The site on this BRCT domain-containing protein from Lactobacillales mixes exposed hydrophobic side chains with lysines and arginines, many of them on loops. A binder has to cover the greasy part without stranding the charged and polar groups around it. All structures and binding effects here are computed rather than measured, and may be mistaken.

Target sequence: MTEHVKDKKFVITGRLATFSREEAIELIKNKGAMIQPMVTPKTDYLVKGYFQLDLFNEDKKTRKLVLAEQLISKGYPIMIISEHSFLEMMK

Starting design, a 92-residue minibinder: SLAALAENRRRIANLKDALAFLKELIDEEIAKGKAENPDVKKIIKKYKALKAKVKKLQKEVAAARPDKATVDKLEKKLKNIEKGLSNVFGDD

Backbone model:
Amino acid sequence: MTEHVKDKKFVITGRLATFSREEAIELIKNKGAMIQPMVTPKTDYLVKGYFQLDLFNEDKKTRKLVLAEQLISKGYPIMIISEHSFLEMMK
Amino acid sequence: SLAALAENRRRIANLKDALAFLKELIDEEIAKGKAENPDVKKIIKKYKALKAKVKKLQKEVAAARPDKATVDKLEKKLKNIEKGLSNVFGDD
Repeated sequence: MTEHVKDKKFVITGRLATFSREEAIELIKNKGAMIQPMVTPKTDYLVKGYFQLDLFNEDKKTRKLVLAEQLISKGYPIMIISEHSFLEMMK
Repeated sequence: SLAALAENRRRIANLKDALAFLKELIDEEIAKGKAENPDVKKIIKKYKALKAKVKKLQKEVAAARPDKATVDKLEKKLKNIEKGLSNVFGDD
């Protein structure tokens, strides 16, 4: 089942393995969805890519991810999704 | 085209929403007594510059003719503002 993403608001953080950020933005636009430059209470999805690991493979969080987690803890219906889940939504 | 100008207006509305939320975050840091923190000062400066750019661009889009050259110029300005806001905290 293909999810309907028209008018949904996406933020991308980290690196995507499959596509450049520009290609991901074009996918979002082609589905009638919208890319946002930062997380807000109105964000629907945060696409969590891979981060450059710090010393000894520790993942560190971007400010976009921290902000999304804070808003989720306040009850905003933001979903943090993997690149795989994002690509399945764009099919 | 007219569709491209409509999309530019949607992107401007999203930028305004994001800037309003950034203002709230800045106000929270100031309320904690962090107005003199160098990182907070940097973010305030970026916020003011981006807000001014969005305000000016909103007027340009509202007055724009839908020809390709005008639309392309406006889209370039939009992209630059969106990139600036995406990097306001200095990460990705």

The binder initially meets the target through helix 1, helix 3 and its C-terminal loop, or tail. Each mutant is built on the current lead, the best design up to that point, and compared with it.

## Mutant 1: E82H

Engineered into the starting design, E82H is predicted to loosen binding sharply. The binder's E82, on helix 3, only grazes target P37, and with histidine there the complex cannot be modelled reliably. So slight an original contact does not explain so large a drop.

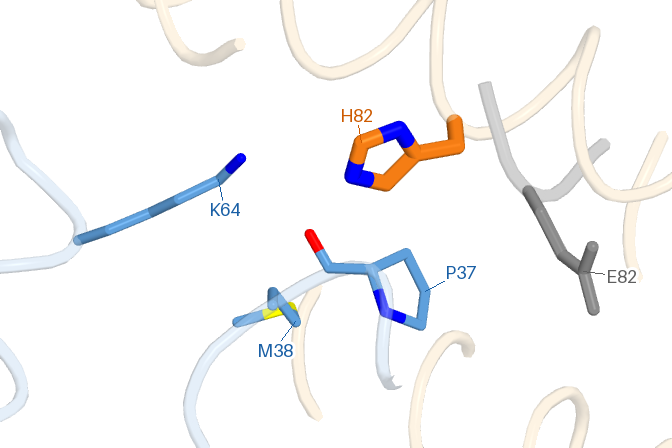
E82H overlaid on the earlier pose near target P37, M38 and K64, with the old side chain gray, the new one orange and target residues blue. These views use one predicted model apiece and draw its polar contacts as dashes; the text counts only contacts that most of the models share.

## Mutant 2: N14Q+A18I+D92I

Against the target, N14Q+A18I+D92I is predicted to perform far worse than the current lead. No dependable pose emerges. On binder helix 1, N14 rests against target M34 and A18 against M38. The tail's D92 hydrogen-bonds to target T13 and the G14 backbone, and forms salt bridges with R21 and K64. Isoleucine can make none of those polar bonds, a plausible cause, though the three replacements are not separated.

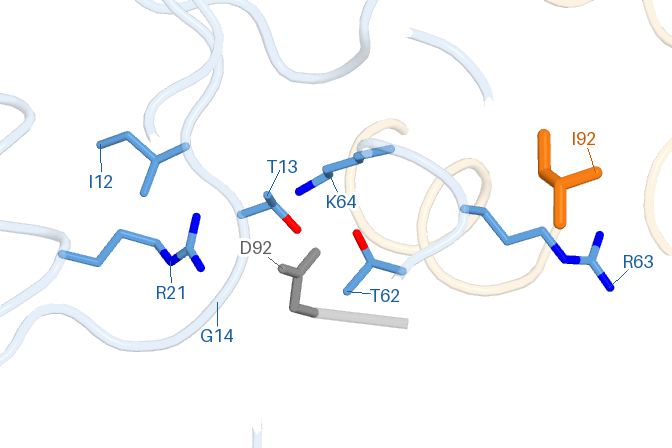
D92I overlaid on the earlier pose, among target T13, G14, R21 and K64.

## Mutant 3: L85Y+S86R

L85Y+S86R is evaluated for its effect on binding, and the prediction is strongly unfavorable. In the lead's helix 3, L85 covers target P37 and M38, while S86 touches P37 and hydrogen-bonds to K64. The mutant has no trustworthy placement. Arginine would bring bulk and positive charge beside a lysine, and tyrosine a hydroxyl to a nonpolar patch, so either could contribute.

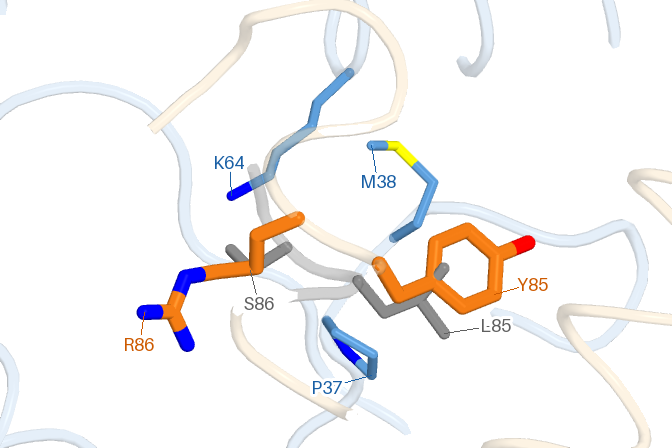
L85Y+S86R beside target P37, M38 and K64.

## Mutant 4: D17S

By the model's reckoning, D17S is a weaker binder than the current lead. D17, on binder helix 1, forms a salt bridge with target K42, whereas serine holds no lasting contact. The binder shifts, gaining polar bonds to target K42 and R63 through other residues while helix 1 loses packing against M34 and M38. The aspartate's charge probably helps hold this helix in register.

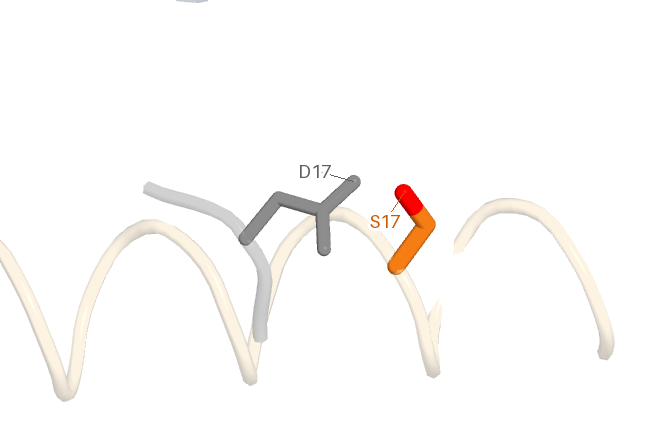
D17S with the old binder overlaid on the new pose, and no target residue near enough to be drawn.

## Mutant 5: F89V+D91E

Introduced into the current lead, F89V+D91E loosens predicted binding. In the binder's tail, F89 lies against target R63, and D91 touches T62 and hydrogen-bonds to the R63 backbone. Valine contacts target M38 instead, and glutamate only brushes R63. The binder's D92 also loses its bonds to target T13 and G14, suggesting that the tail works as a unit whose fit depends on side-chain shape as well as charge.

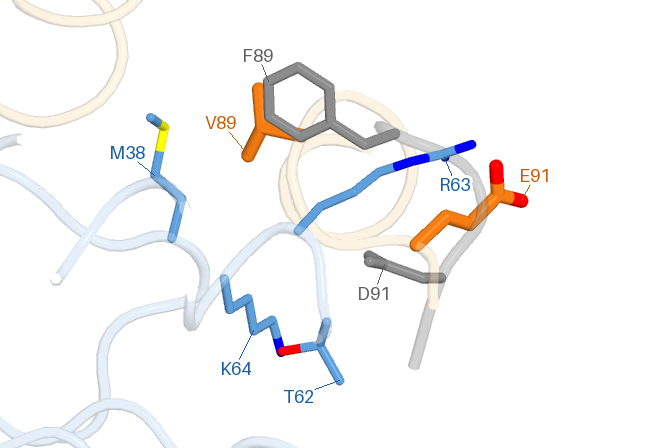
F89V+D91E with target M38, T62, R63 and K64.

## Mutant 6: N14Y

The N14Y variant performs worse than the current lead in the prediction. Tyrosine trades the asparagine's contact with target M34 for packing against Q36 and P37 and a hydrogen bond to the M38 backbone. Meanwhile, binder A18 loses touch with M38. The ring may find its new partners at the expense of how helix 1 sits.

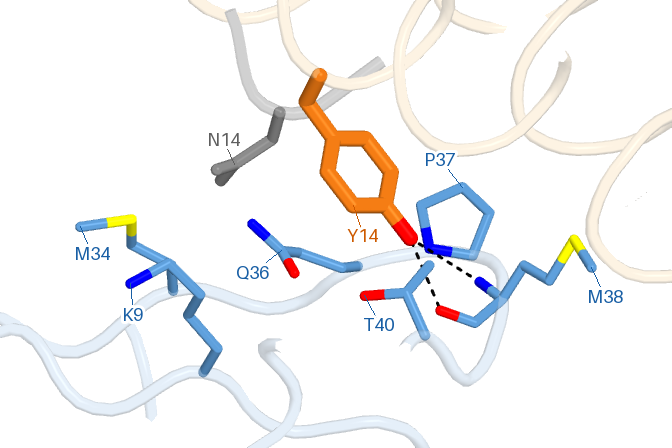
N14Y alongside target M34, Q36, P37 and M38.

## Mutant 7: D17K

For D17K, the computed effect on binding is strongly unfavorable. Lysine puts a positive charge where the binder's aspartate pairs with target K42, and no reliable complex is found. Reversing the charge costs more than removing it with serine, as expected if attraction becomes repulsion.

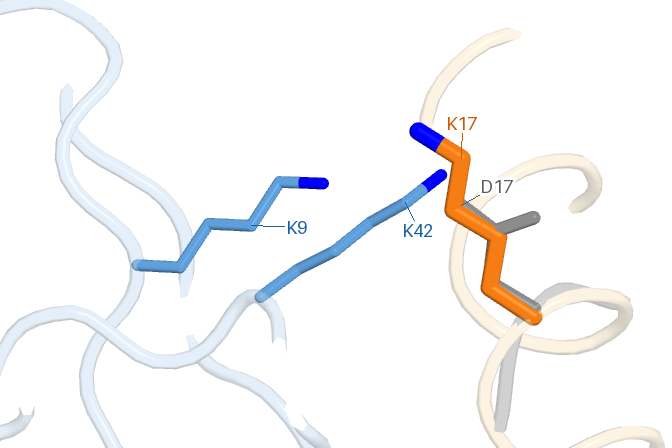
D17K overlaid on the earlier pose, near target K9 and K42.

## Mutant 8: A18S+K59A

The model rates A18S+K59A a stronger binder than the current lead. Serine at binder position 18 touches target M38, as alanine does, and position 59, on helix 2, has no persistent target contact with either side chain. These contacts do not account for the gain, and neither replacement can be credited alone. Both are carried forward in the new lead.

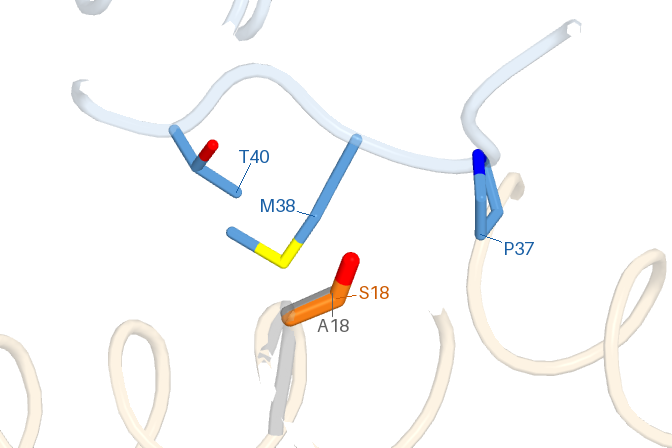
A18S with target P37, M38 and T40.

## Mutant 9: E82H

Engineered into the lead that now carries A18S+K59A, E82H is predicted to tighten binding. Where glutamate skims target P37, histidine lies along I35, Q36 and P37. Binder L15 and S18 also reach P37, although N14 gives up a hydrogen bond to target Q36. A flat ring seems to suit this stretch of loop, and H82 is kept.

The same replacement fares very poorly in mutant 1. Its predicted value therefore depends on the background, for reasons the contacts leave unclear.

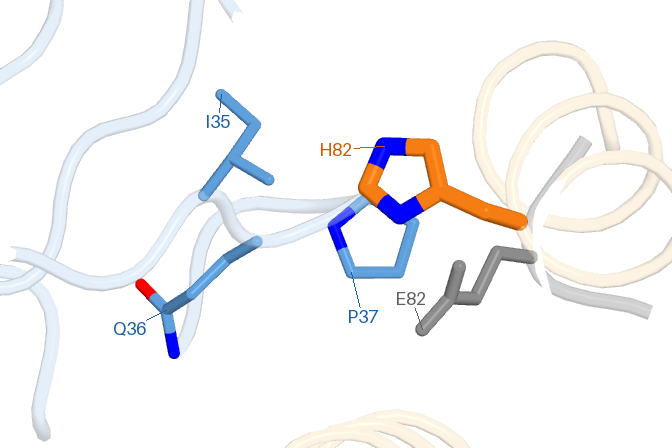
E82H against target I35, Q36 and P37.

## Mutant 10: K79D+K83R+L85F

Against the target, K79D+K83R+L85F is predicted to outperform the current lead. All three sit on binder helix 3. Position 79 switches salt-bridge partners, from target E26 with lysine to K29 with aspartate. R83 just reaches target E22, whereas K83 has no regular partner. F85 spans target P37 and M38, where leucine in the lead covers only P37.

Binder F21 also gains contact with M38, while S18 loses it. Fuller aromatic cover of this patch is a plausible benefit, but the individual contributions are unknown. All three replacements join the lead.

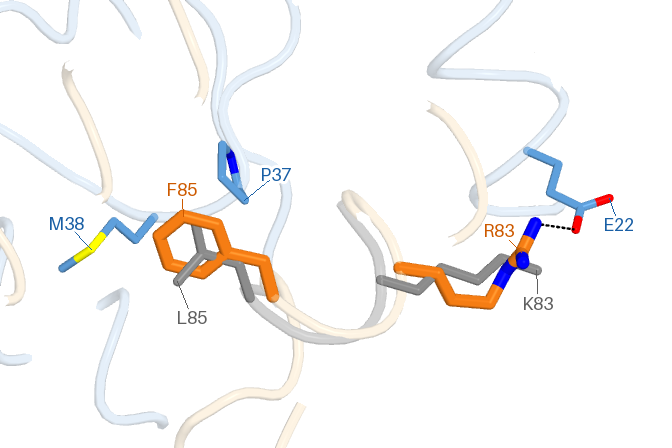
K83R and L85F with target E22, P37 and M38.

## Mutant 11: D17Y+L25H+R83Q

D17Y+L25H+R83Q is assessed for binding, and the computed verdict is strongly unfavorable. The model cannot place this mutant with confidence. Tyrosine removes the charge that pairs with target K42, histidine makes the binder's contact with L67 more polar, and glutamine replaces an arginine that hardly reaches E22. The earlier position 17 mutants make the lost charge a likely contributor.

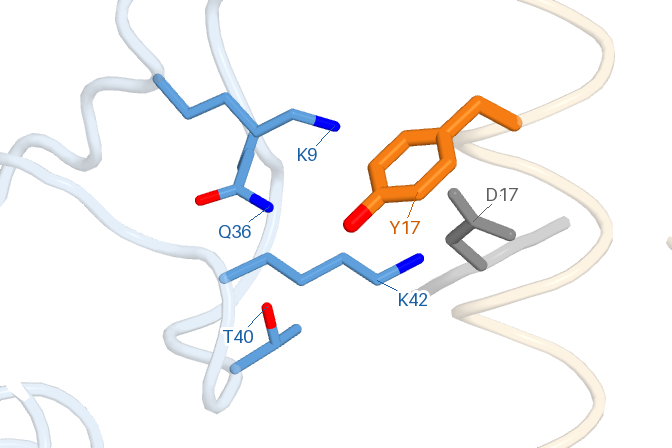
D17Y overlaid on the earlier pose, near target K9, Q36, T40 and K42.

## Mutant 12: S86R+D91E

By the model's reckoning, S86R+D91E binds far more weakly than the current lead. Binder S86 hydrogen-bonds to target K64 through both side chain and backbone, and D91 bonds to the R63 backbone. The mutant yields no credible pose. Each replacement has already appeared in an unfavorable pair, but neither is tested alone, so the blame cannot be divided.

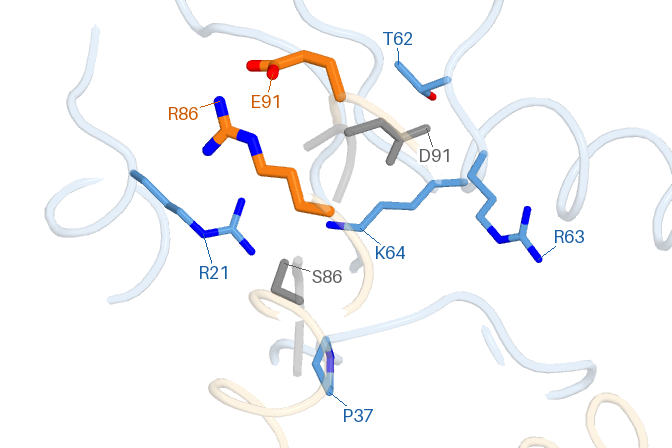
S86R+D91E among target P37, T62, R63 and K64.

## Mutant 13: N14H+L15I+F85W

Built into the current lead, N14H+L15I+F85W greatly loosens predicted binding. Binder H14 touches target K9 and M34 but lacks the asparagine's hydrogen bond to the I35 backbone. I15 drops the leucine's contact with target P37, while W85 still covers P37 and M38.

The binder's tail gains contacts, but its L25 leaves target L67, and S86 loses P37 and its backbone bond to K64. The new shapes may together tilt both helices out of their fit.

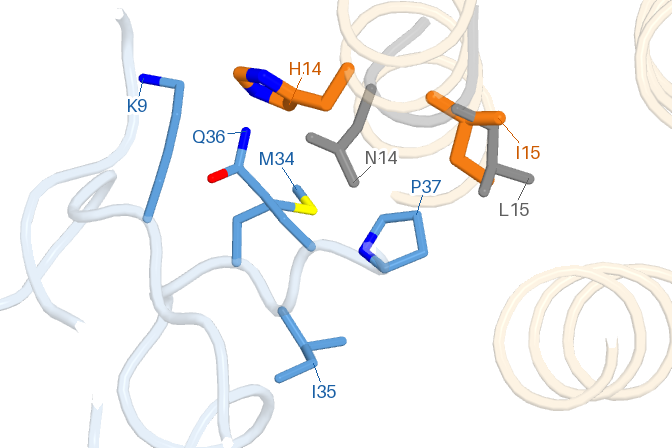
N14H and L15I near target K9, M34, I35 and P37.

## Mutant 14: S86D

S86D is predicted to perform far worse against the target than the current lead. Aspartate forms a salt bridge with target K64, replacing the serine's hydrogen bonds and its contact with P37. Despite some gains elsewhere, binder S18, F21 and L25 lose contact with target P37, V39 and L67, respectively. Even a complementary charge seems a poor substitute for a small, neutral hydroxyl here, perhaps because it is costly to bury beside the proline.

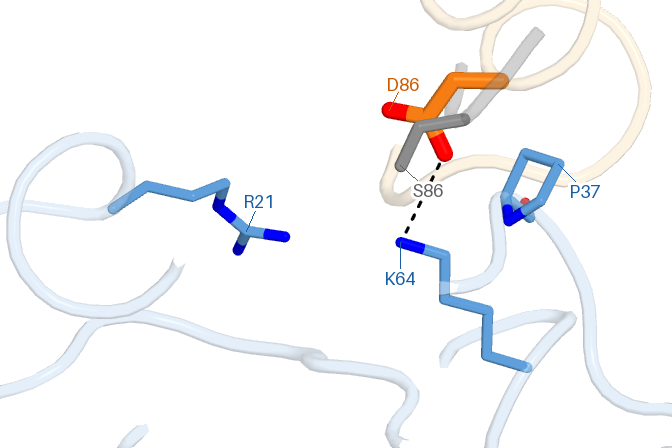
S86D with target R21, P37 and K64.

## Mutant 15: R11Y+D92W

The predicted effect of R11Y+D92W on binding is unfavorable. On binder helix 1, R11 touches target M34 but sits close to the like charge of K29. Tyrosine removes that repulsion and leans on K29 instead. In the tail, tryptophan keeps none of D92's bonds to target T13, G14, R21 and K64, and binder R10 also loses its salt bridge with target D7. The loss of the tail's network probably outweighs any relief at position 11.

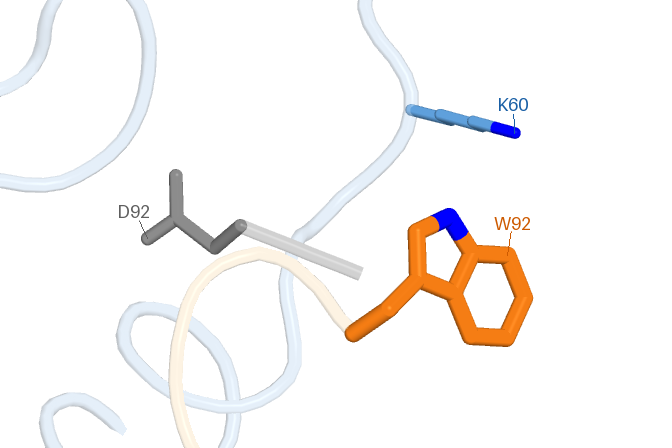
D92W with the old binder overlaid on the new pose, near target K60.

## Mutant 16: D79Q+H82T

In the model, D79Q+H82T is a much weaker binder than the current lead. Glutamine gives up the salt bridge with target K29, and threonine only grazes I35 and P37, where the histidine ring lies along the loop. Binder S86, D91 and D92 lose hydrogen bonds too. This suggests that the two positions, singly or together, steady helix 3 and the tail beyond it.

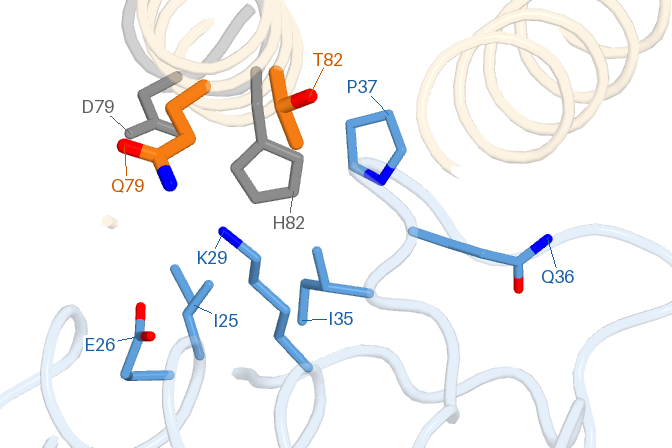
D79Q+H82T facing target E26, K29, I35, Q36 and P37.

## Mutant 17: R10E+S18E

Added to the current lead, R10E+S18E is expected to loosen binding severely. Binder R10 pairs with target D7 and touches M34, and glutamate does neither. E18 leaves the serine's place against target P37 for T40 and K42, hydrogen-bonding to T40. Binder N14 and L15 lose their hold on target M34, I35 and P37. Charge reversal near D7 and a longer side chain at 18 could each unseat helix 1.

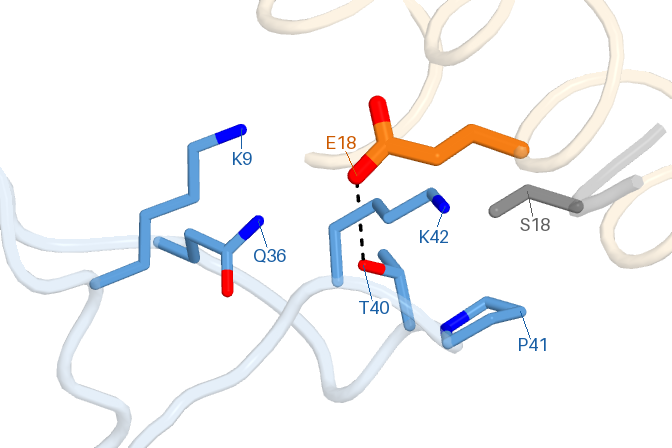
S18E with the old binder overlaid on the new pose, near target T40, P41 and K42.

## What the target wants

The best design overall is mutant 10, which carries A18S+K59A+K79D+E82H+K83R+L85F. It has a confidently modelled interface and is predicted to bind far better than the start.

Final design: SLAALAENRRRIANLKDSLAFLKELIDEEIAKGKAENPDVKKIIKKYKALKAKVKKLQAEVAAARPDKATVDKLEKKLDNIHRGFSNVFGDD

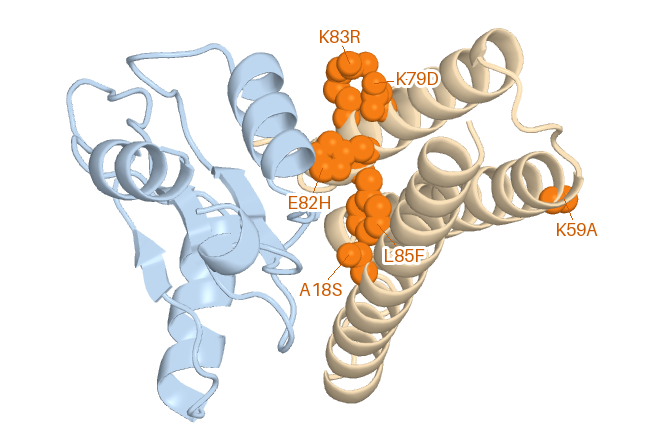
The final complex, with the target pale blue, the binder pale orange and the side chains that differ from the start as orange spheres.

The predictions favor close cover of the target's loop from M34 to P41. Binder H82 and F85 supply rings over I35 to M38, helped by L15 and L22. Binder F21, never varied, spans target M38 to P41 and reaches L67 and L71, with L25 alongside. The preference for compact residues at binder positions 14 and 18 is suggested rather than proven, since only N14Y is tested alone.

Around this core, the predictions favor matched charges: binder D17 for target K42, D79 for K29, R10 for D7, and D92 for R21 and K64. In the binder, a small, neutral S86 and the F89, D91 and D92 tail are best left together. The clearest things to avoid are losing the acid at 17, placing a charge at 86 and enlarging 14 to tyrosine. Combined mutants also argue against a hydrophobic residue at 92. A new contact is worth little in these models if the rest of the binder must move to allow it.